Mutating a minibinder against a DUF4249 protein

The target was a DUF4249 domain-containing protein from Bacteroidota.

Target sequence: MKNNILKSILFTATFGALVACEEQIFPELESAEPVLVIDAWVTNRDQPQVIKITRSQPYFDEVLPTGVAGASVSVSDNLGNVFTFTEGATQGEYVWTPVGNVGFGTVGNSYELTVTVNGETFLANARMNDVPPVDSITFNKQEGTQFFDDLYFAEFWGTDLLPVGDAYWIKTYKNGQLLNKPSEISLAYDAAFSRGADYSGEKFITPIRTSINPFDEGADGSLLSPYSVGDSLYVEINSLSQEAFDFLTEVQLQTDRPGGFGELFSTPIANVPTNVRNVNASGSKVVGFFNVAAVAGNGRRFKSLDEVSRVY

Starting binder sequence: MRRRRRRAIESLRQVYNFLIRRRLKKLMKMISSGSDPDAILDLIEEIFDVIKEYLEKLREALEDD

This is the structural model for those sequences.
């Protein structure tokens, strides 16, 4: 046997074994039925609310989720009110618009999501839990060294009388853009808001600095300031159920995992809890989450260097 | 520890954690890709200089109570 023939046989056998395992794994992954994703994160802000319905393919396809058109989407509360979400300009986005400057929902109420698509009905239940206020935002300076230039960063302040036992998602917007890198997602549970500083009635919430200050590198590898004069910061605390907190924690863990990622049949969302169910237990699979949040927020523009409250 | 000292120390940790972690990641990549040994040594020296600066500023913050 010539060495080239043996190498061809070995390469073909290796490729055939990968294709055979991958025809079980890859055809199963490639031929896996699209999963319906119901992304139903609504808030009581006085603004339009959006529920997203998509179909997701295996990640090795590198195709963005496809929006699902023609769904019936509504939320009802425990008092019999119905909130109808109608398809918006973007396929798969279903929008509820406030009437009379009244935001979606009321703290303490229970809600049921109903989604009907292709003759199938999906249900989820959630309660709108209360939320603490965001009292103020300060901008501060870290003096530069030989390794970095002057940096400007933010802190936000809340009261030390926050409810105990609740869970929160803290969303941060820089110039209207949600900070959504794994390091920029802030989930808080329990006493994270009850005691944080020496000041009575105003507390510095310790982990919040890390999540609300987007450190980055310039093209030359320099450390960029999180904020500069002219930037706007908006901090929004969103209430979560325990189940919603567990869901977001698991999503964050799976997207923030260290190390190499070479498994083509690995599912990044495997074993993530969901509160969405198909009325027909033998029907199509569904993933995603329904949460109704009370929100409290505050914003500040960094108008000038005179607004620096502290130098470090 | 006082609140103002704690906030100063937290600021130092946040900045220097970024500086050190980023350089350590670069060092690991250079080693695994077989980069020039002199370039690796230069980066190691820079990492030490960053750590020394951090420790100097930390000592100053602890002494200013």
């Amino acid at each position: 046997m010539k060495n080239n023939i043996l190498k061809s046989i070995l390469f073909t056998a290796t490729f055939g074994a990968l294709v055979a395992c991958e025809e079980q794994i890859f055809p199963e992954l490639e031929s896996a039925e699209p999963v319906l994703v119901i992304d139903a994160w609504v808030t009581n802000r006085d603004q339009p609310q959006v529920i997203k319905i998509t179909r997701s393919q295996p990640y090795f396809d590198e195709v963005l989720p496809t929006g699902v058109a023609g769904a019936s989407v509504s939320v009802s509360d425990n008092l019999g009110n119905v909130f109808t979400f109608t398809e918006g300009a973007t396929q798969g986005e279903y929008v509820w618009t406030p009437v009379g400057n009244v935001g979606f929902g009321t703290v303490g109420n229970s809600y049921e999501l109903t989604v009907t698509v292709n003759g199938e009905t999906f249900l989820a239940n959630a309660r709108m839990n209360d939320v603490p206020p965001v009292d103020s935002i300060t901008f501060n300076k870290q003096e530069g060294t030989q390794f970095f230039d002057d940096l400007y960063f933010a802190e936000f302040w809340g009261t030390d009388l926050l409810p105990v036992g609740d869970a929160y998602w803290i969303k941060t917007y820089k110039n209207g853009q949600l900070l959504n890198k794994p390091s920029e997602i802030s989930l808080a549970y329990d006493a994270a808001f009850s005691r944080g500083a020496d000041y009575s009635g105003e507390k510095f919430i310790t982990p919040i600095r890390t999540s609300i200050n987007p450190f980055d590198e310039g093209a030359d590898g320099s450390l960029l300031s999180p904020y500069s004069v002219g930037d706007s910061l908006y901090v929004e605390i969103n209430s979560l159920s325990q189940e919603a907190f567990d869901f977001l924690t698991e999503v964050q863990l799976q997207t923030d995992r260290p190390g190499g990622f070479g498994e083509l049949f690995s599912t990044p969302i495997a074993n993530v809890p969901t509160n969405v169910r198909n009325v027909n237990a033998s029907g199509s699979k569904v993933v995603g989450f329904f949460n109704v949040a009370a929100v409290a927020g505050n914003g500040r523009r960094f108008k000038s260097l005179d607004e620096v409250s502290r130098v470090y | 520890m006082r609140r103002r000292r704690r906030r100063a120390i937290e600021s130092l940790r946040q900045v220097y954690n970024f500086l050190i972690r980023r350089r350590l990641k670069k060092l690991m990549k250079m080693i695994s890709s077989g980069s020039d040994p002199d370039a690796i040594l230069d980066l190691i020296e820079e990492i030490f200089d960053v750590i020394k600066e951090y420790l100097e500023k930390l000592r100053e913050a602890l002494e200013d109570d």

All structures and effects on binding described here came from computation, not from experiment.

The starting binder served as the first template, and its helix 1 mutant E10R scored below it. Glutamate had formed a salt bridge with target R209, whereas arginine only lay against that residue. Trading an attractive charge pair for two positive side chains probably explained the drop, and E10 was kept.

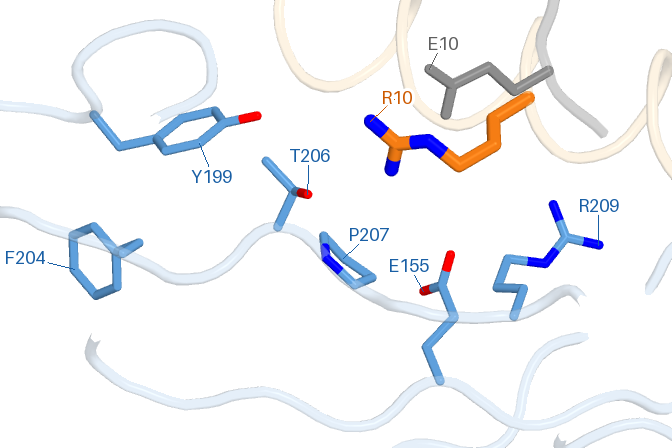
E10R near target E155, T206, P207 and R209, with the old side chain gray, the new one orange and target residues blue. Dashes in these pictures mark polar contacts in a single prediction; the text goes by what most predictions agree on, which may be fewer bonds.

Y16A, also in helix 1, was predicted to impair binding severely. The tyrosine had rested against target F148, and with alanine the binder could not be placed reliably, leaving the cause uncertain. The template was unchanged.

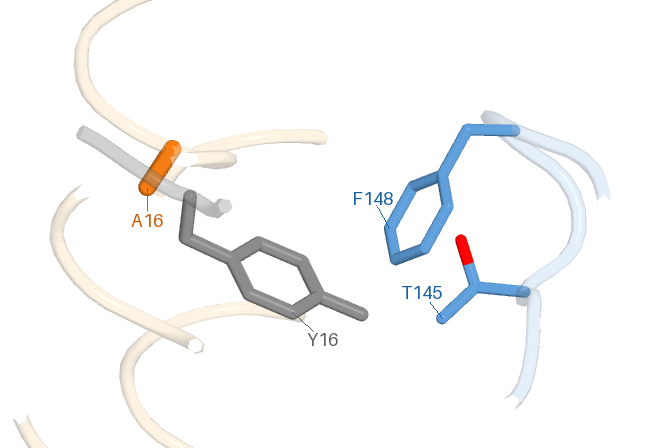
Y16A with target T145 and F148.

The helix 1 mutant V15I scored above the template and replaced it. Valine had packed against target F148 and L151; isoleucine kept both and also reached Q142. Its extra carbon seemed to fill this largely nonpolar site better, even though binder R7 and S11 lost hydrogen bonds to the target.

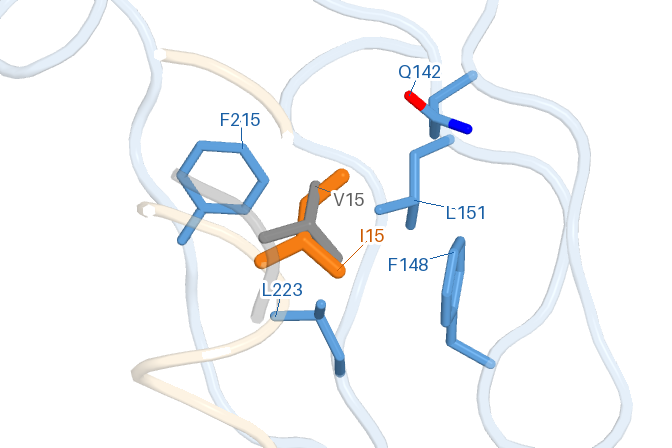
V15I among target Q142, F148, L151, F215 and L223.

Together, F18M and R23G scored far below the V15I template. Binder F18 had lain against target E217 and L223, while R23 only grazed target F147. The mutant had no dependable binding position. Losing the aromatic ring or loosening helix 1 with glycine could each have contributed, but neither mutation was tried alone.

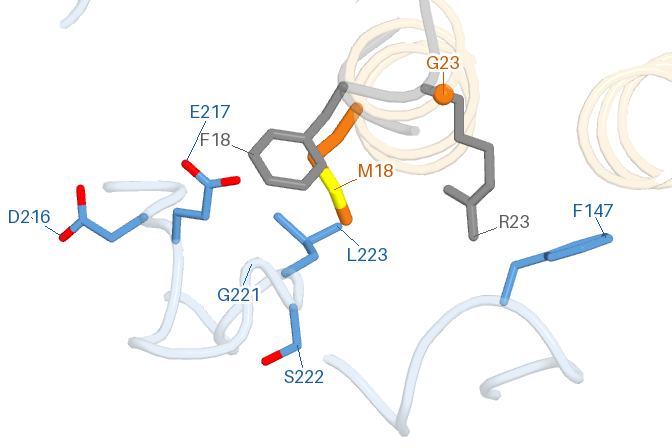
F18M and R23G laid onto the template's pose, near target F147, E217 and L223.

Y16N left predicted binding about the same and was not adopted. The tyrosine's packing against target F148 disappeared, asparagine found no lasting partner, and the binder sat differently. Loss of the ring alone was therefore unlikely to explain the earlier alanine result.

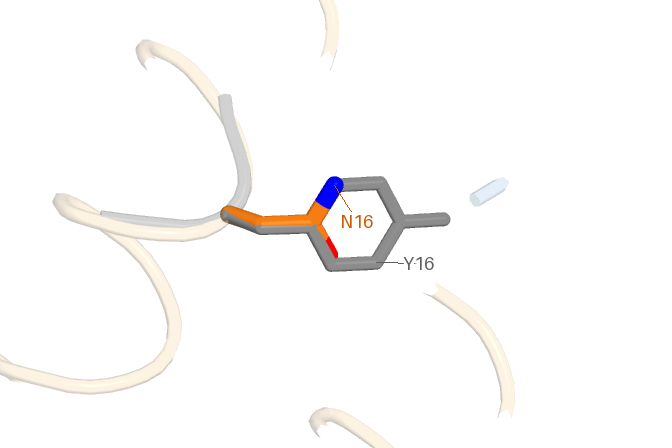
Y16N, with the old binder laid onto the new pose.

In helix 2, E46S was predicted to impair binding. Glutamate had only brushed target F147, and serine made no consistent contact in a differently arranged complex. So marginal a contact did not explain the result.

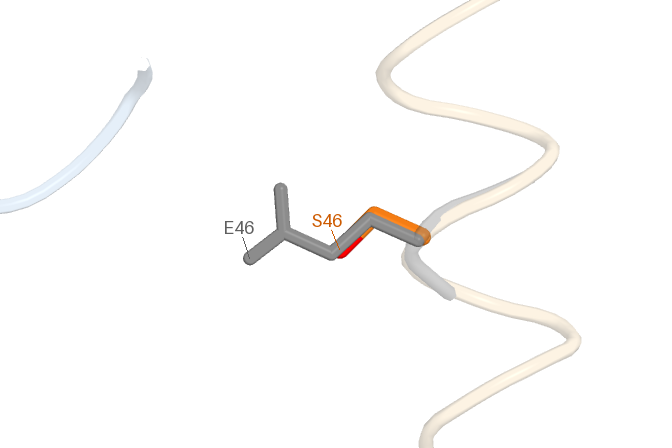
E46S, with the template superimposed on the mutant's pose.

E53W scored below the template. This helix 2 glutamate had hydrogen-bonded to target T145 and packed against T145 and F147. Tryptophan kept the packing and reached target F148, but the hydrogen bond vanished and binder Y16 lost its own contact with F148. The added bulk apparently did not repay those losses.

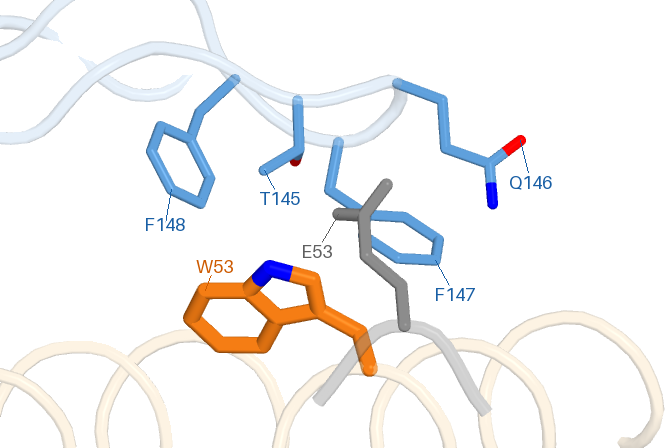
E53W beside target T145, Q146, F147 and F148.

Combining Y16K with D49I was predicted to impair binding. Binder Y16 had leaned on target F148, and D49 in helix 2 had lightly touched target F147. The binder settled in another orientation, where neither new side chain held a contact. The effects of the two mutations could not be separated.

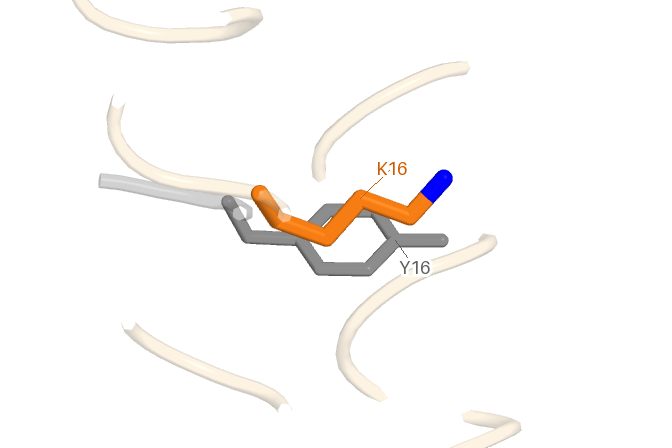
Y16K, with the old binder laid onto the new pose.

K57M, in helix 2, was predicted to improve binding and was carried forward. Lysine had scarcely reached target T145, whereas methionine packed against it, and binder I15 gained contact with target F215. An uncharged chain may have been easier to settle beside the threonine, since drawing a charge out of water is costly.

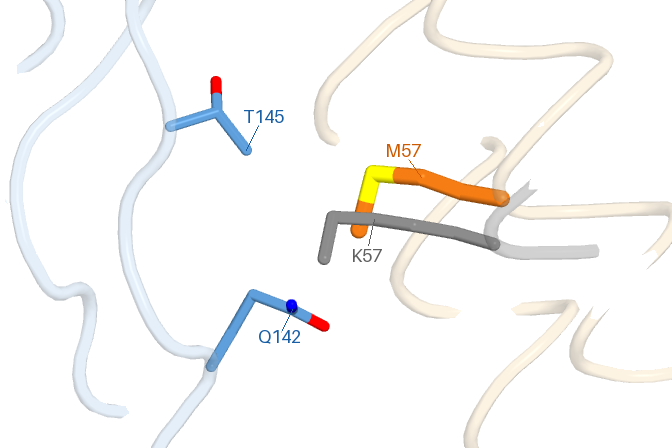
K57M with target Q142 and T145.

S11I scored above the K57M template and took its place. In helix 1, serine had only skimmed target Q142, F153 and R209. Isoleucine packed against F153, plausibly giving that aromatic ring a better nonpolar partner. The binder also shifted: its Q14 gained a hydrogen bond to target T210, while its I15 lost contact with target F153.

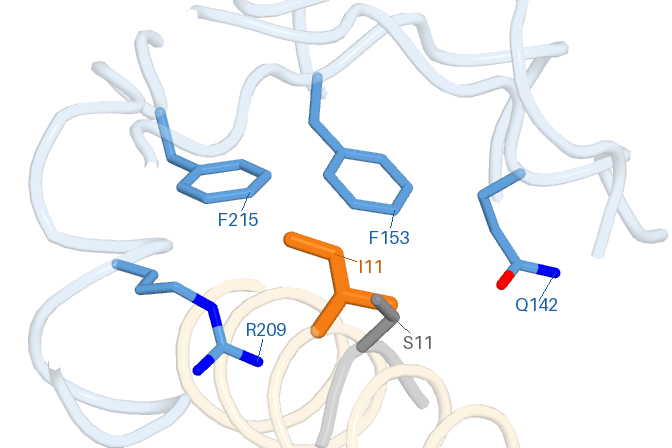
S11I among target Q142, F153, R209 and F215.

The reversal I15V scored below the new template. Isoleucine had by now been touching target Q142, F148, L151 and F215, and valine retained only F148. The longer side chain was thus preferred in both backgrounds, probably for its reach, and it stayed.

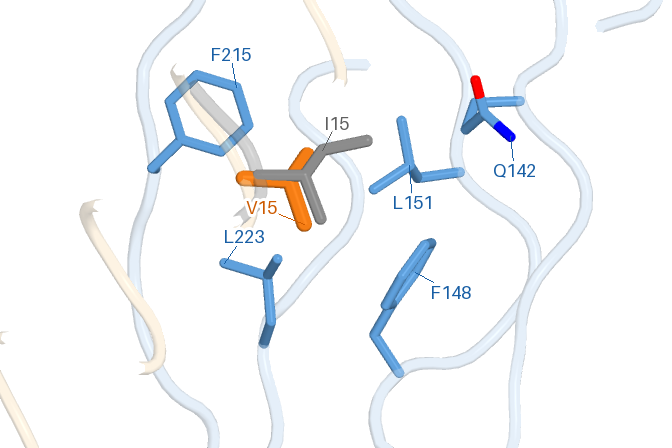
I15V with target Q142, F148, L151, F215 and L223.

With M57Q, the binder scored about level with the template, so methionine was retained. Packing against target T145 gave way to faint contact with Q142 and T145. This suggested that the earlier gain at binder position 57 owed more to removing lysine than to methionine's particular fit.

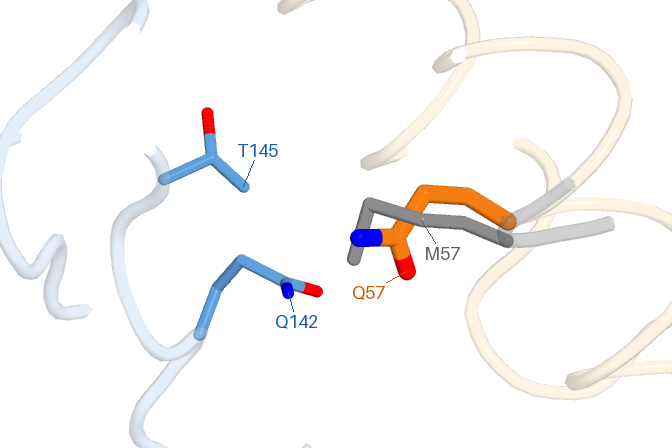
M57Q beside target Q142 and T145.

L19H was predicted to impair binding greatly. Both side chains packed against target F148 and L223 from helix 1, but with histidine the binder shifted and its M57 left target T145. The polar ring was probably a poor match for these hydrophobic neighbors, even though it still touched them.

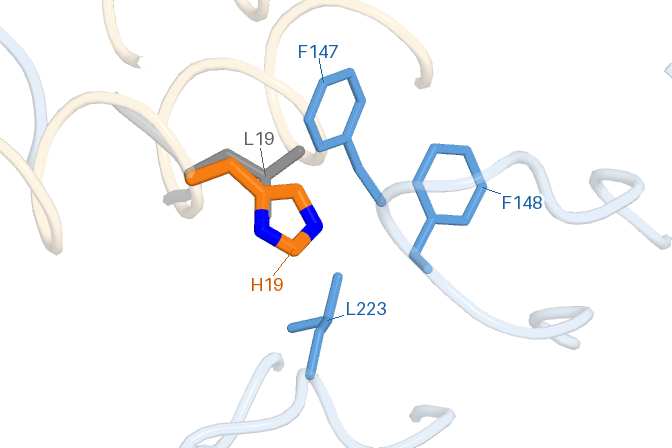
L19H near target F147, F148 and L223, with the old binder laid onto the new pose.

The double mutant carrying R3E and R7L scored above the template and succeeded it. Near the start of helix 1, R3 had lacked a stable partner; E3 formed a salt bridge with target R209 and lay against W157, although it also approached the target's negative E155. Binder R7 had made a salt bridge with E155 but sat near the target's positive R209 and R310. Leucine gave up that bridge and contact with target W157, kept packing against E155, T206 and Y312, and added F153.

The binder shifted as well, and its R4 gained a hydrogen bond to the backbone of target V311 and contact with Y312. Less positive charge near the target's arginines was a plausible benefit, but neither mutation could be credited alone.

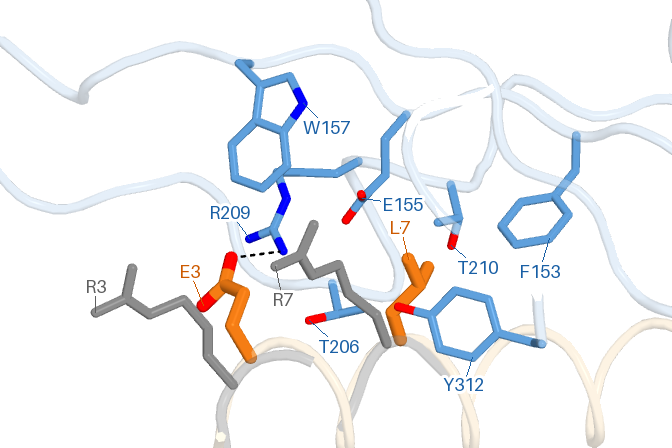
R3E and R7L among target F153, E155, W157, T206, R209 and Y312.

L12Q scored far below this template. The helix 1 leucine had made only glancing contact with target Q142, while glutamine met target Y312 in a different binding arrangement. Those contacts did not account for so large a drop; leucine may have supported the binder's own fold.

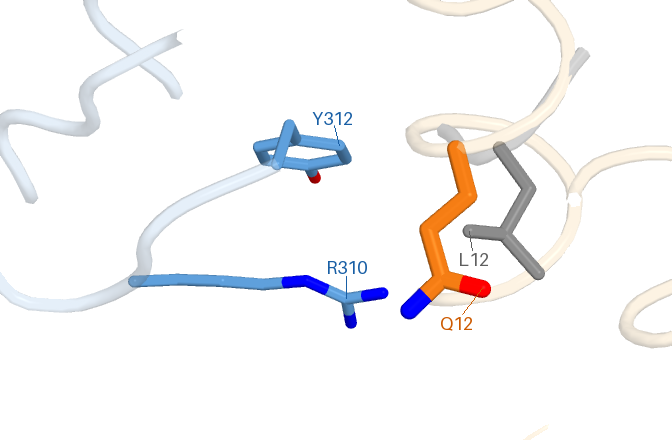
L12Q near target R310 and Y312, with the old binder laid onto the new pose.

E46D was predicted to impair binding sharply. Glutamate had hardly touched target F147, yet the shorter aspartate left no trustworthy placement for the binder. Keeping the negative charge was evidently not enough, and, as with serine, the contacts offered no explanation.

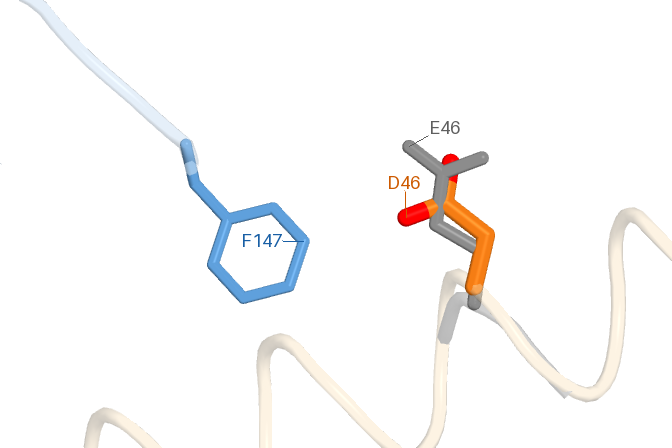
E46D laid onto the template's pose, beside target F147.

The helix 1 mutant R22V scored far below the template. Arginine had formed a salt bridge with target E217 and a hydrogen bond to the backbone of G221. Valine's short, nonpolar side chain could make neither, and it lay against target F148, L151 and L223 in a rearranged complex. The arginine had probably helped anchor the helix.

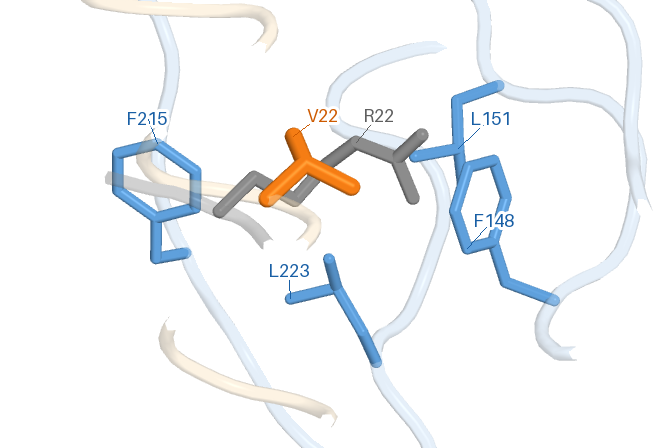
R22V near target F148, L151, F215 and L223, with the old binder laid onto the new pose.

The best design overall carried R3E, R7L, S11I, V15I and K57M. It scored far above the starting binder, and its interface was predicted with confidence.

Final binder sequence: MRERRRLAIEILRQIYNFLIRRRLKKLMKMISSGSDPDAILDLIEEIFDVIKEYLEMLREALEDD

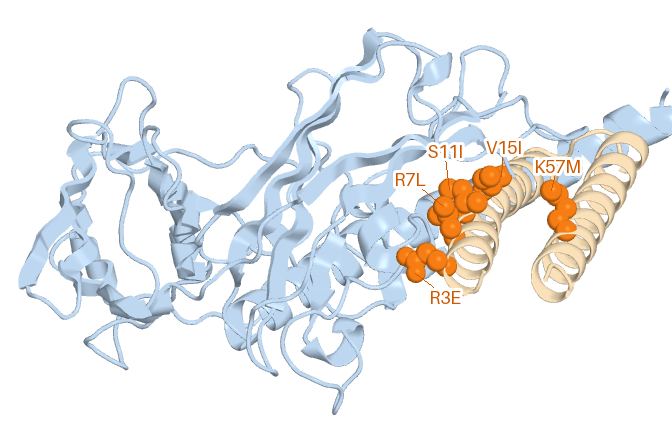
The whole final complex, with the target pale blue, the binder pale orange and side chains that differ from the start as orange spheres.

The predictions favored a binder whose first helix presented a hydrophobic face: I11 against target F153, I15 across target F148, L151 and F215, and L19 against target F148 and L223. Binder L7 and F18 extended this face, though each position was changed only in a double mutant. Polar side chains accompanied it, with binder E3 paired to target R209, Q14 hydrogen-bonded to target T210, and R22 reaching target E217 and G221. On helix 2, the preferred partners for target T145 were glutamate at position 53 and an uncharged methionine or glutamine at 57.

The predictions disfavored a smaller side chain at binder position 11 or 15, arginine at 10, histidine at 19, valine at 22 and tryptophan at 53. Position 16 was ambiguous, tolerating asparagine but not alanine. They also favored leaving binder L12 and E46 alone, however little either touched the target.